User: The target is a thioredoxin-like fold domain-containing protein from unclassified Chloroflexota.

Target sequence: MEIKILCYRTPVCYSVWRVVQQAINQLSPQFPDADITINMIKDSTEIAKYTHNLLLPSLVINEKLICSGHIPSNEEVVAWLQVALATSGYQPVAMNG

Starting nanobody, numbered sequentially along the chain: QVQLQESGGGLVQAGGSLRLSCAKSGRTRVLNGMGWFRQAPGKEREFVAAIRQFDGSTNYADSVKGRFTILRDKGMNTAYLQMNSLEPEDTAVYYCAATTNDGPFPEAPKFWGQGTQVTVSS

Here is the predicted structure of the unmutated complex.
Amino acid sequence: MEIKILCYRTPVCYSVWRVVQQAINQLSPQFPDADITINMIKDSTEIAKYTHNLLLPSLVINEKLICSGHIPSNEEVVAWLQVALATSGYQPVAMNG
Amino acid sequence: QVQLQESGGGLVQAGGSLRLSCAKSGRTRVLNGMGWFRQAPGKEREFVAAIRQFDGSTNYADSVKGRFTILRDKGMNTAYLQMNSLEPEDTAVYYCAATTNDGPFPEAPKFWGQGTQVTVSS
């Protein structure tokens, strides 16, 4: 499973990266063995593959543009990652103690 | 749950080299950084080196600059410490450490390995 963060300015890139990191770590008890790669994409040619109007920052999950033009909330990213993990074939482990 | 396991310690002559490895369990968990600390007998634990997940930037204690190099794999599931030009003063237990915080290493490591002994004979 691959997450791409499309951004030009490092502080914006880092803000999105932190939200994504926190969402992954919140989900990690349910999906302890998911193979998740996070890539920062600052190259305009690569960015253009996903968005035509260069609305940044943007988040791409498994080659699908998920949001553009703002830093997403933790809740949004958690919800999107839960769907993407299930779609990638990961099964959540039982959390009920 | 993140577990850290060091390897590569041992006995080496002064001027020699060693490479330590630290493997992270819990593949999904995304760390902010990994690093190394050391503790010599009768001394406080001290920072050695760290590397950040976000940009791969490194930081070193003054006592090891130019001699030690911290490395990682792409996923930061393994960190390495290449130690060159070893001196008897480098003798210590070396601990792998990791953090999920923004704060600068060394202030807030959250996860620790059990340590590996490095002994540098004169």

Model: All structures and binding outcomes here are computed predictions, not measurements.

User: In the first trial, is the R29→Y + V30→H + T100→V variant worse at binding than the starting nanobody, our reference?

Model: Yes, it is predicted to be far worse, with no reliable docking. In the reference's CDR1, R29 rests on target N25, while V30 nestles against target Q21, I24 and I38 and hydrogen-bonds through its backbone to Q21 and N25. T100 in CDR3 only grazes the target. A larger, polar histidine may not fit valine's place, though the substitutions cannot be separated.

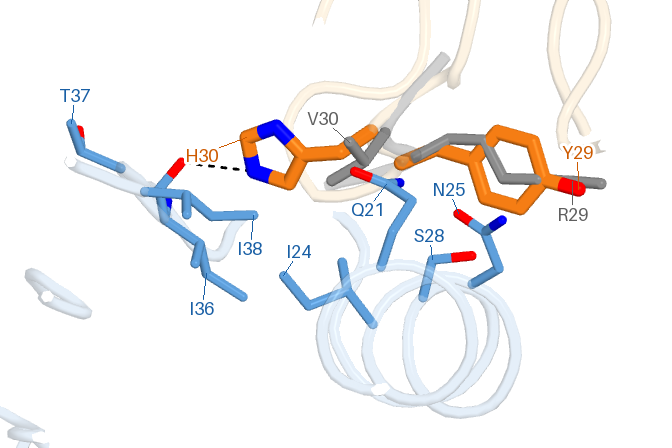
V30→H and R29→Y near target Q21, I24, N25 and I38, with old side chains gray, new ones orange and target residues blue. Each close-up shows one of several predicted models, with close polar atoms joined by dashes; some don't hold up in repeat predictions, and the text doesn't count them.

User: If L31→Y + T100→S were built, would it beat the reference?

Model: Probably not; it is predicted to fall short. Both binder positions only skim the target, before and after. Binder T28 loses a hydrogen bond to the target's D33 backbone but gains packing on I36, and binder V30 reaches target W17. These mixed shifts don't clearly explain the decline.

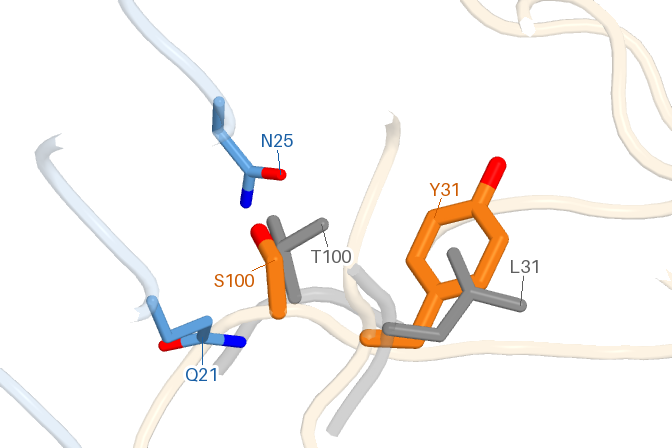
T100→S and L31→Y beside target Q21 and N25.

User: True or false: R52→L + D102→E binds less tightly than the reference.

Model: True, it is expected to bind less tightly. In CDR2, leucine gives up R52's faint touch on target Y14. In CDR3, the longer glutamate keeps D102's salt bridge to target R18 and hydrogen bond to Y14, but no longer packs on Y14. Preserving the charge may not preserve the fit.

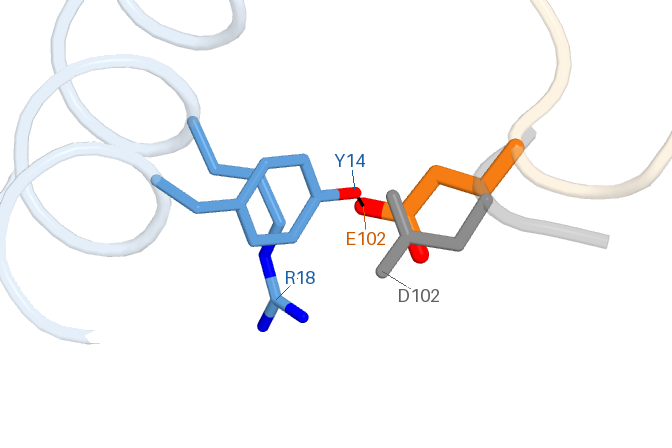
D102→E with target Y14 and R18.

User: Weaker or stronger: the binder with R27→T + F54→D?

Model: Much weaker in the prediction, which finds no dependable binding position. Threonine cannot make R27's salt bridge to target D35. Binder F54, in CDR2, covers target T10, C13, Y14, W17 and M40, and a small charged aspartate is probably a poor match for that largely hydrophobic patch.

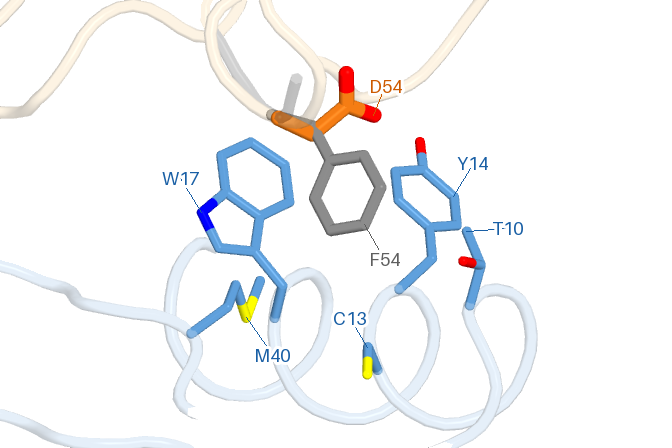
F54→D laid onto the earlier design's pose, near target T10, C13, Y14, W17 and M40.

User: Does binding survive R27→Y + T28→R + V30→S intact?

Model: No, predicted binding weakens sharply and the placement becomes uncertain. Binder T28 normally hydrogen-bonds to the backbone of the target's F31–A34 loop, a close fit that a long arginine is unlikely to reproduce. The variant also gives up R27's charge and V30's hydrophobic side chain.

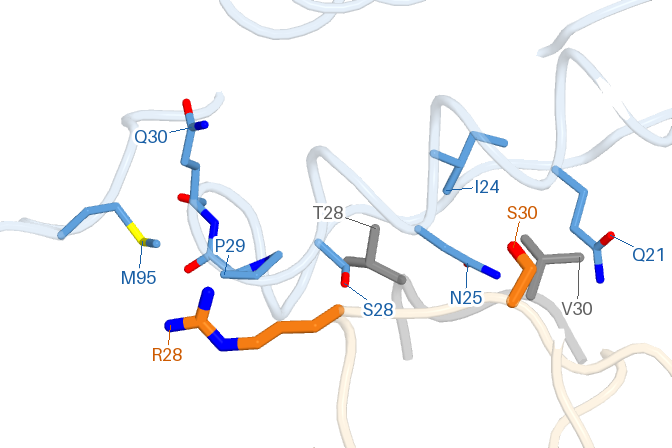
T28→R and V30→S laid onto the earlier design's pose, near target Q21, I24, N25 and S28.

User: Is G26→P + F54→L worse at binding than the reference?

Model: No, it is predicted to be better and becomes the reference. In CDR1, proline packs on target P32, which glycine hardly reached, and may also stiffen the binder's loop. Leucine retains target Y14, W17 and M40 but lets go of T10 and C13. Binder V30 gains target W17, while D102 loses its Y14 hydrogen bond and R18 packing. Proline is a plausible source of the gain, but isn't tested alone.

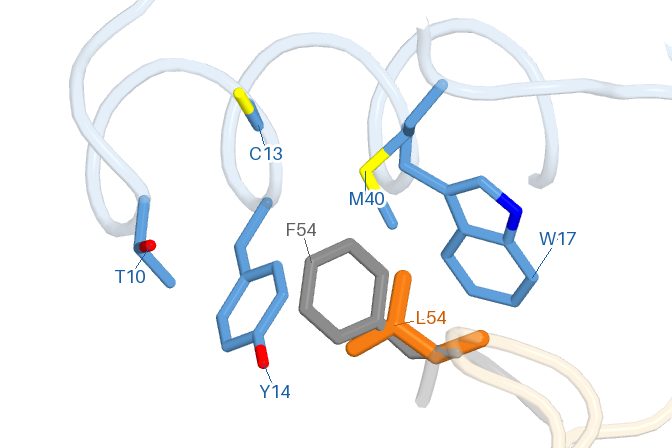
F54→L against target T10, C13, Y14, W17 and M40.

User: Would R29→Y + N32→F + L54→F beat the reference?

Model: Most likely, yes; the prediction improves and all three carry forward. Binder position 32, in CDR1, trades a hydrogen bond to target Q21 for aromatic packing on Y14, W17 and R18. The restored F54 regains target T10 and C13, and Y29 rests on N25 as arginine did. Binder T100 adds backbone hydrogen bonds to target R18 and Q21, and D102 recovers its bond to Y14. Fuller coverage of the target's aromatic helix face probably helps. Y29 is evidently tolerated here, which casts suspicion on its partners in the first trial.

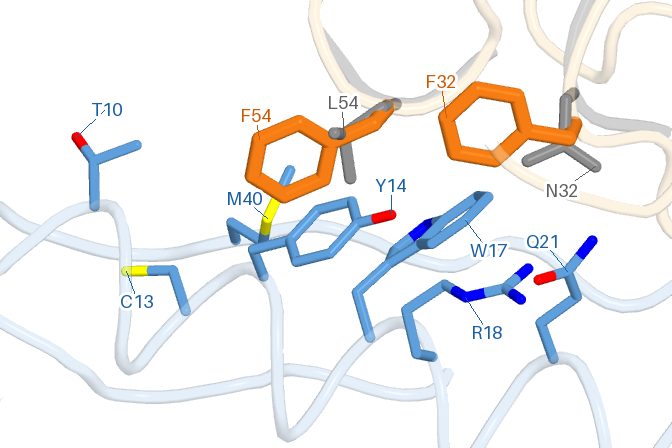
L54→F and N32→F with target Y14, W17, R18 and M40.

User: True or false: R27→W + T28→W binds less tightly than the reference.

Model: True, and by a wide predicted margin, with no credible complex. Binder R27 and T28 both make backbone-to-backbone hydrogen bonds with target P32, and T28 bonds along the surrounding loop too. Adjacent tryptophans probably crowd this close approach, and neither offers threonine's hydroxyl.

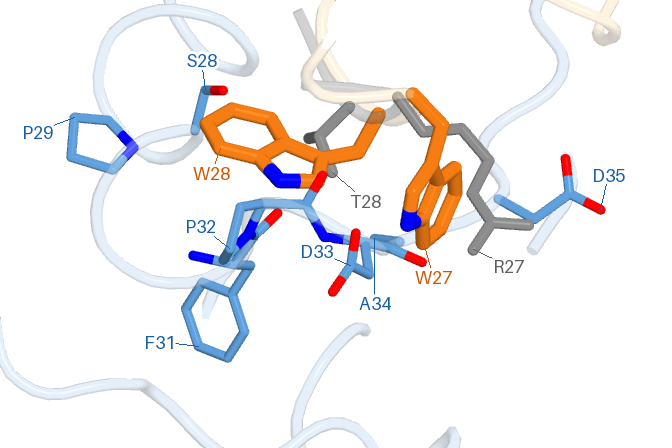
T28→W and R27→W laid onto the earlier design's pose, along target F31 to D35.

User: Weaker or stronger: F54→G + T100→E?

Model: Weaker, by prediction. Without a side chain, G54 only brushes the patch phenylalanine covered, a likely cost. E100 keeps the backbone hydrogen bond to target Q21 but not to R18. Binder D55 picks up target Y14, yet binder F32, Q53 and D102 lose contact with R18, W17 and Y14, respectively.

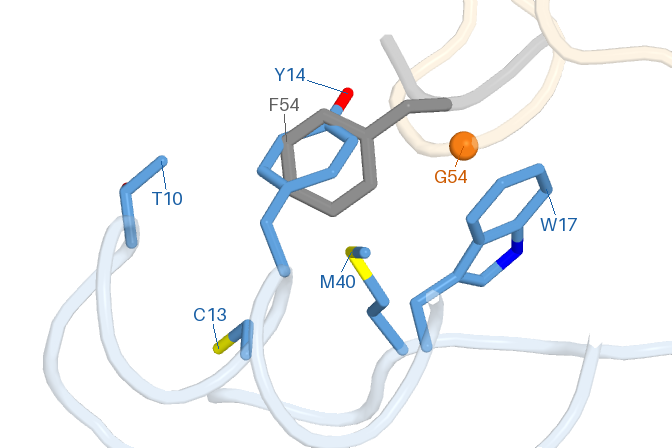
F54→G opposite target T10, C13, Y14, W17 and M40.

User: Does binding survive P26→R + F32→Q intact?

Model: No, it weakens in the model. R26 lies against target P29 instead of P32. Binder Q32 hydrogen-bonds to target Y14 and still touches W17, but lacks the ring's packing on Y14 and R18. Binder R27, T28 and T100 also shed contacts. A regained salt bridge from binder D102 to target R18 apparently doesn't compensate.

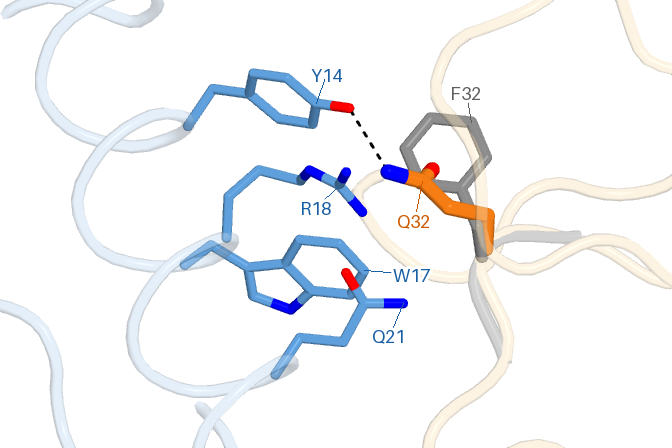
F32→Q near target Y14, W17, R18 and Q21.

User: Is F32→Y + P109→V worse at binding than the reference?

Model: No, it is computed to be better, so this is the new reference. Binder Y32 keeps a ring against target Y14 and W17 but drops R18, and D102 loses its hydrogen bond to Y14. Position 109 in CDR3 has no consistent target contact as either residue. The contacts don't account for this improvement.

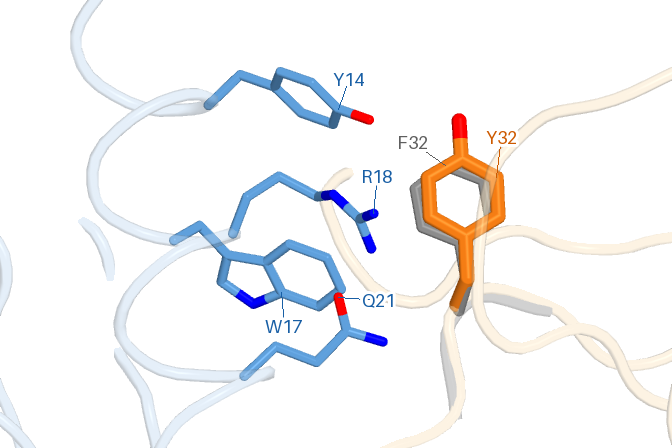
F32→Y near target Y14, W17, R18 and Q21.

User: Assuming R27→T + Y29→L were built, would it beat the reference?

Model: Probably not; the model has it falling short. T27 loses arginine's packing on target D35 and the backbone bond to P32. Binder P26 also leaves P32, and T100 loses its bond to target R18. Although L29 touches both target N25 and S28, and Y32 gains contacts with Y14 and R18, the looser hold on the target's loop may matter more.

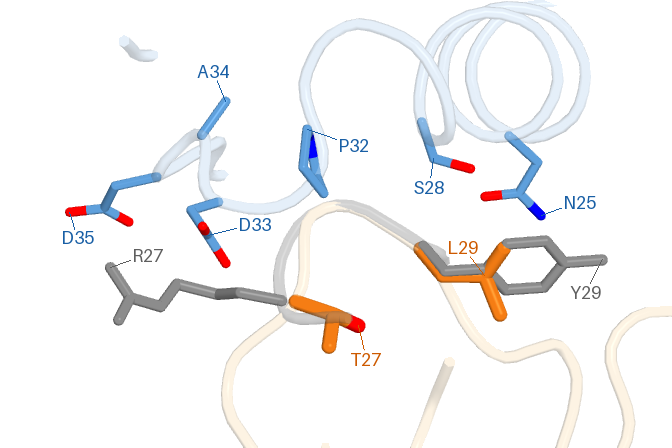
R27→T and Y29→L beside target N25, S28, P32 and D35.

User: True or false: T28→V + V30→Y + F54→R binds less tightly than the reference.

Model: True; predicted binding is far poorer, with no trustworthy arrangement. Valine has threonine's shape but no hydroxyl for the target's loop backbone. Tyrosine may be too big for V30's niche among target W17, Q21, I24 and I38, and arginine brings charge to F54's hydrophobic patch. Any of these could be responsible.

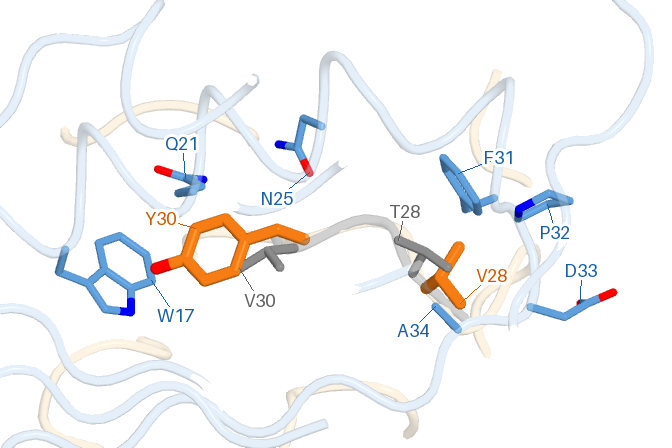
V30→Y and T28→V laid onto the earlier design's pose, near target W17, Q21, N25 and P32.

User: Weaker or stronger: the binder with P26→I + Q53→W?

Model: Much weaker, the prediction says. Isoleucine still packs on target P32, but in CDR2, W53 makes no lasting contact where glutamine lay against target W17. An extra aromatic ring need not find a partner. Losing proline's rigidity may also matter, though the contacts alone don't explain so large a drop.

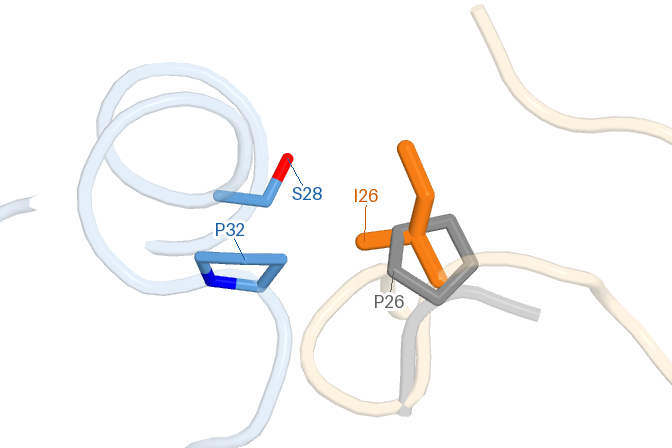
P26→I beside target S28 and P32.

User: Does binding survive P26→I + T28→N + Y29→H intact?

Model: No, it is predicted to weaken greatly. N28 still packs on target S28 and P32, but of threonine's hydrogen bonds to the loop, only the one to F31 remains. Binder I26 disengages, and R27 loses its backbone bond to target P32. H29 keeps target N25 and adds a hydrogen bond to S28, and Y32 reaches R18, apparently too little in return. Polarity alone seems insufficient at binder position 28.

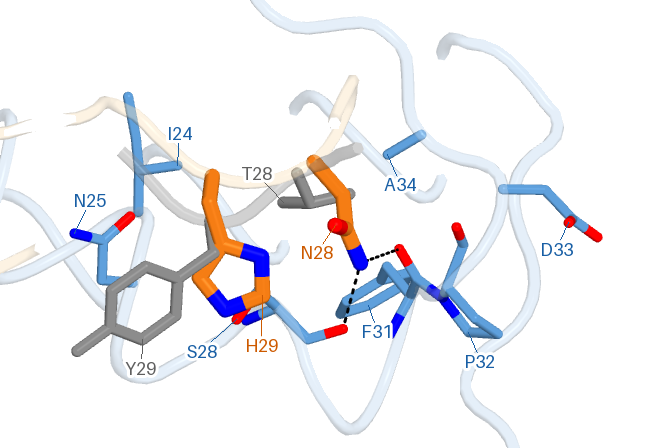
T28→N and Y29→H near target N25, S28 and F31 to A34.

User: Is Y29→P + L31→M worse at binding than the reference?

Model: Yes, far worse as modelled, with no convincing docking. Y29 packs only on target N25, and L31 is peripheral to the interface. However, proline removes a backbone NH and restricts the chain between binder T28 and V30, so it may distort the segment that positions both.

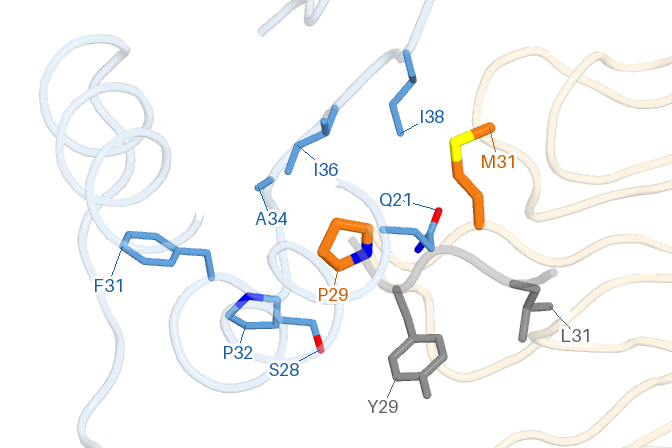
Y29→P and L31→M near target Q21, S28, F31 and I36.

User: Would P26→M + Y29→I + F54→I beat the reference?

Model: Probably not; it is expected to bind less well. M26 packs on target S28 and P32, and I29 keeps N25. I54 holds target Y14 and W17 but misses T10, C13 and M40, the last of which leucine did reach. Binder Y32 and T100 also lose contacts, while T28 and D55 gain some. Thinner coverage of the hydrophobic patch may contribute.

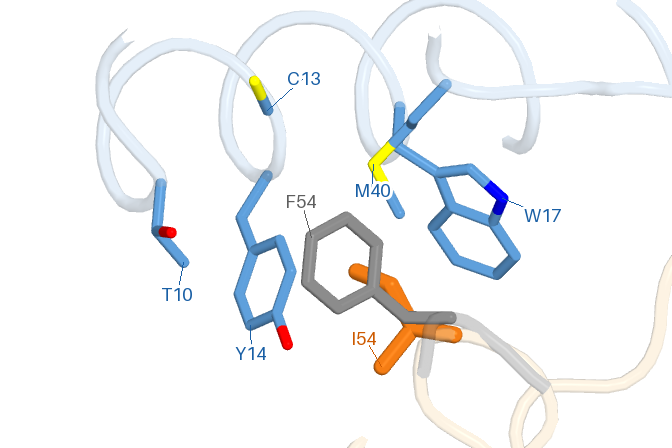
F54→I opposite target T10, C13, Y14, W17 and M40.

User: True or false: T28→R + Y32→D + N101→G binds less tightly than the reference.

Model: True, much less tightly by prediction, and no reliable complex emerges. Arginine again replaces the threonine that grips the target's loop, while aspartate puts a charge where a ring met target Y14 and W17. N101 in CDR3 only grazes target R18, so the other two substitutions are likelier causes.

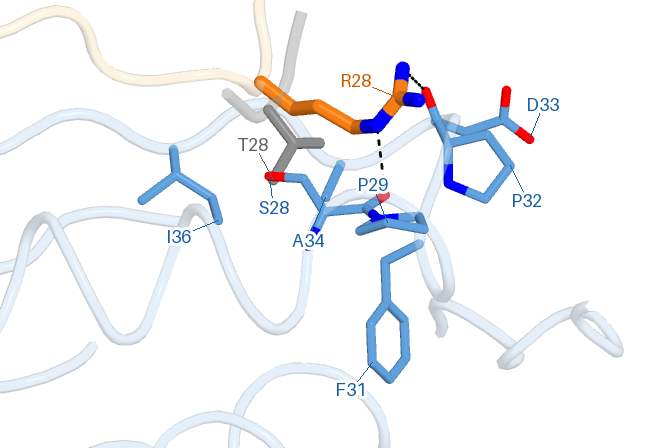
T28→R near target S28 and F31 to A34.

User: Which design is best overall?

Model: The one carrying G26→P + R29→Y + N32→Y + P109→V relative to the start. It is predicted to bind far better than the starting nanobody, with a confidently modelled interface.

Final sequence: QVQLQESGGGLVQAGGSLRLSCAKSPRTYVLYGMGWFRQAPGKEREFVAAIRQFDGSTNYADSVKGRFTILRDKGMNTAYLQMNSLEPEDTAVYYCAATTNDGPFPEAVKFWGQGTQVTVSS

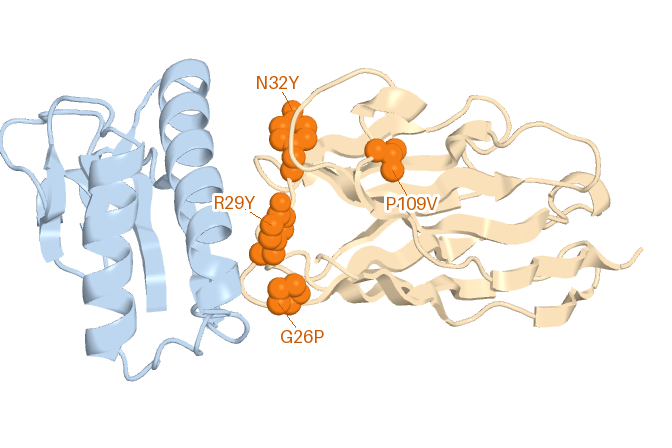
The whole final complex, with the target pale blue, the binder pale orange and side chains that differ from the start as orange spheres.

User: What does this target want from a binder?

Model: The predictions favor a CDR1 fitted closely to the target's F31–A34 loop and neighboring helix. Binder T28 supplies a small hydroxyl side chain for the loop's backbone, and V30 a compact hydrophobic one against target I24 and I38. Every variant replacing either fares far worse, though always alongside other substitutions. Binder P26 and R27 support this grip at target P32, while position 29 accepts arginine or tyrosine against target N25.

Around target Y14 and W17, they favor aromatic packing: tyrosine or phenylalanine at binder position 32, and phenylalanine at 54, where leucine is tolerated but covers less. Binder Q53 adds contact with target W17, and T100's backbone bonds to R18 and Q21.

The predictions argue against bulk at binder positions 28, 30 and 53, proline at 29, charge at 32 or 54, and stripping away the side chain at 54. Above all, they favor keeping the hold on the target's loop and the cover over its hydrophobic patch together.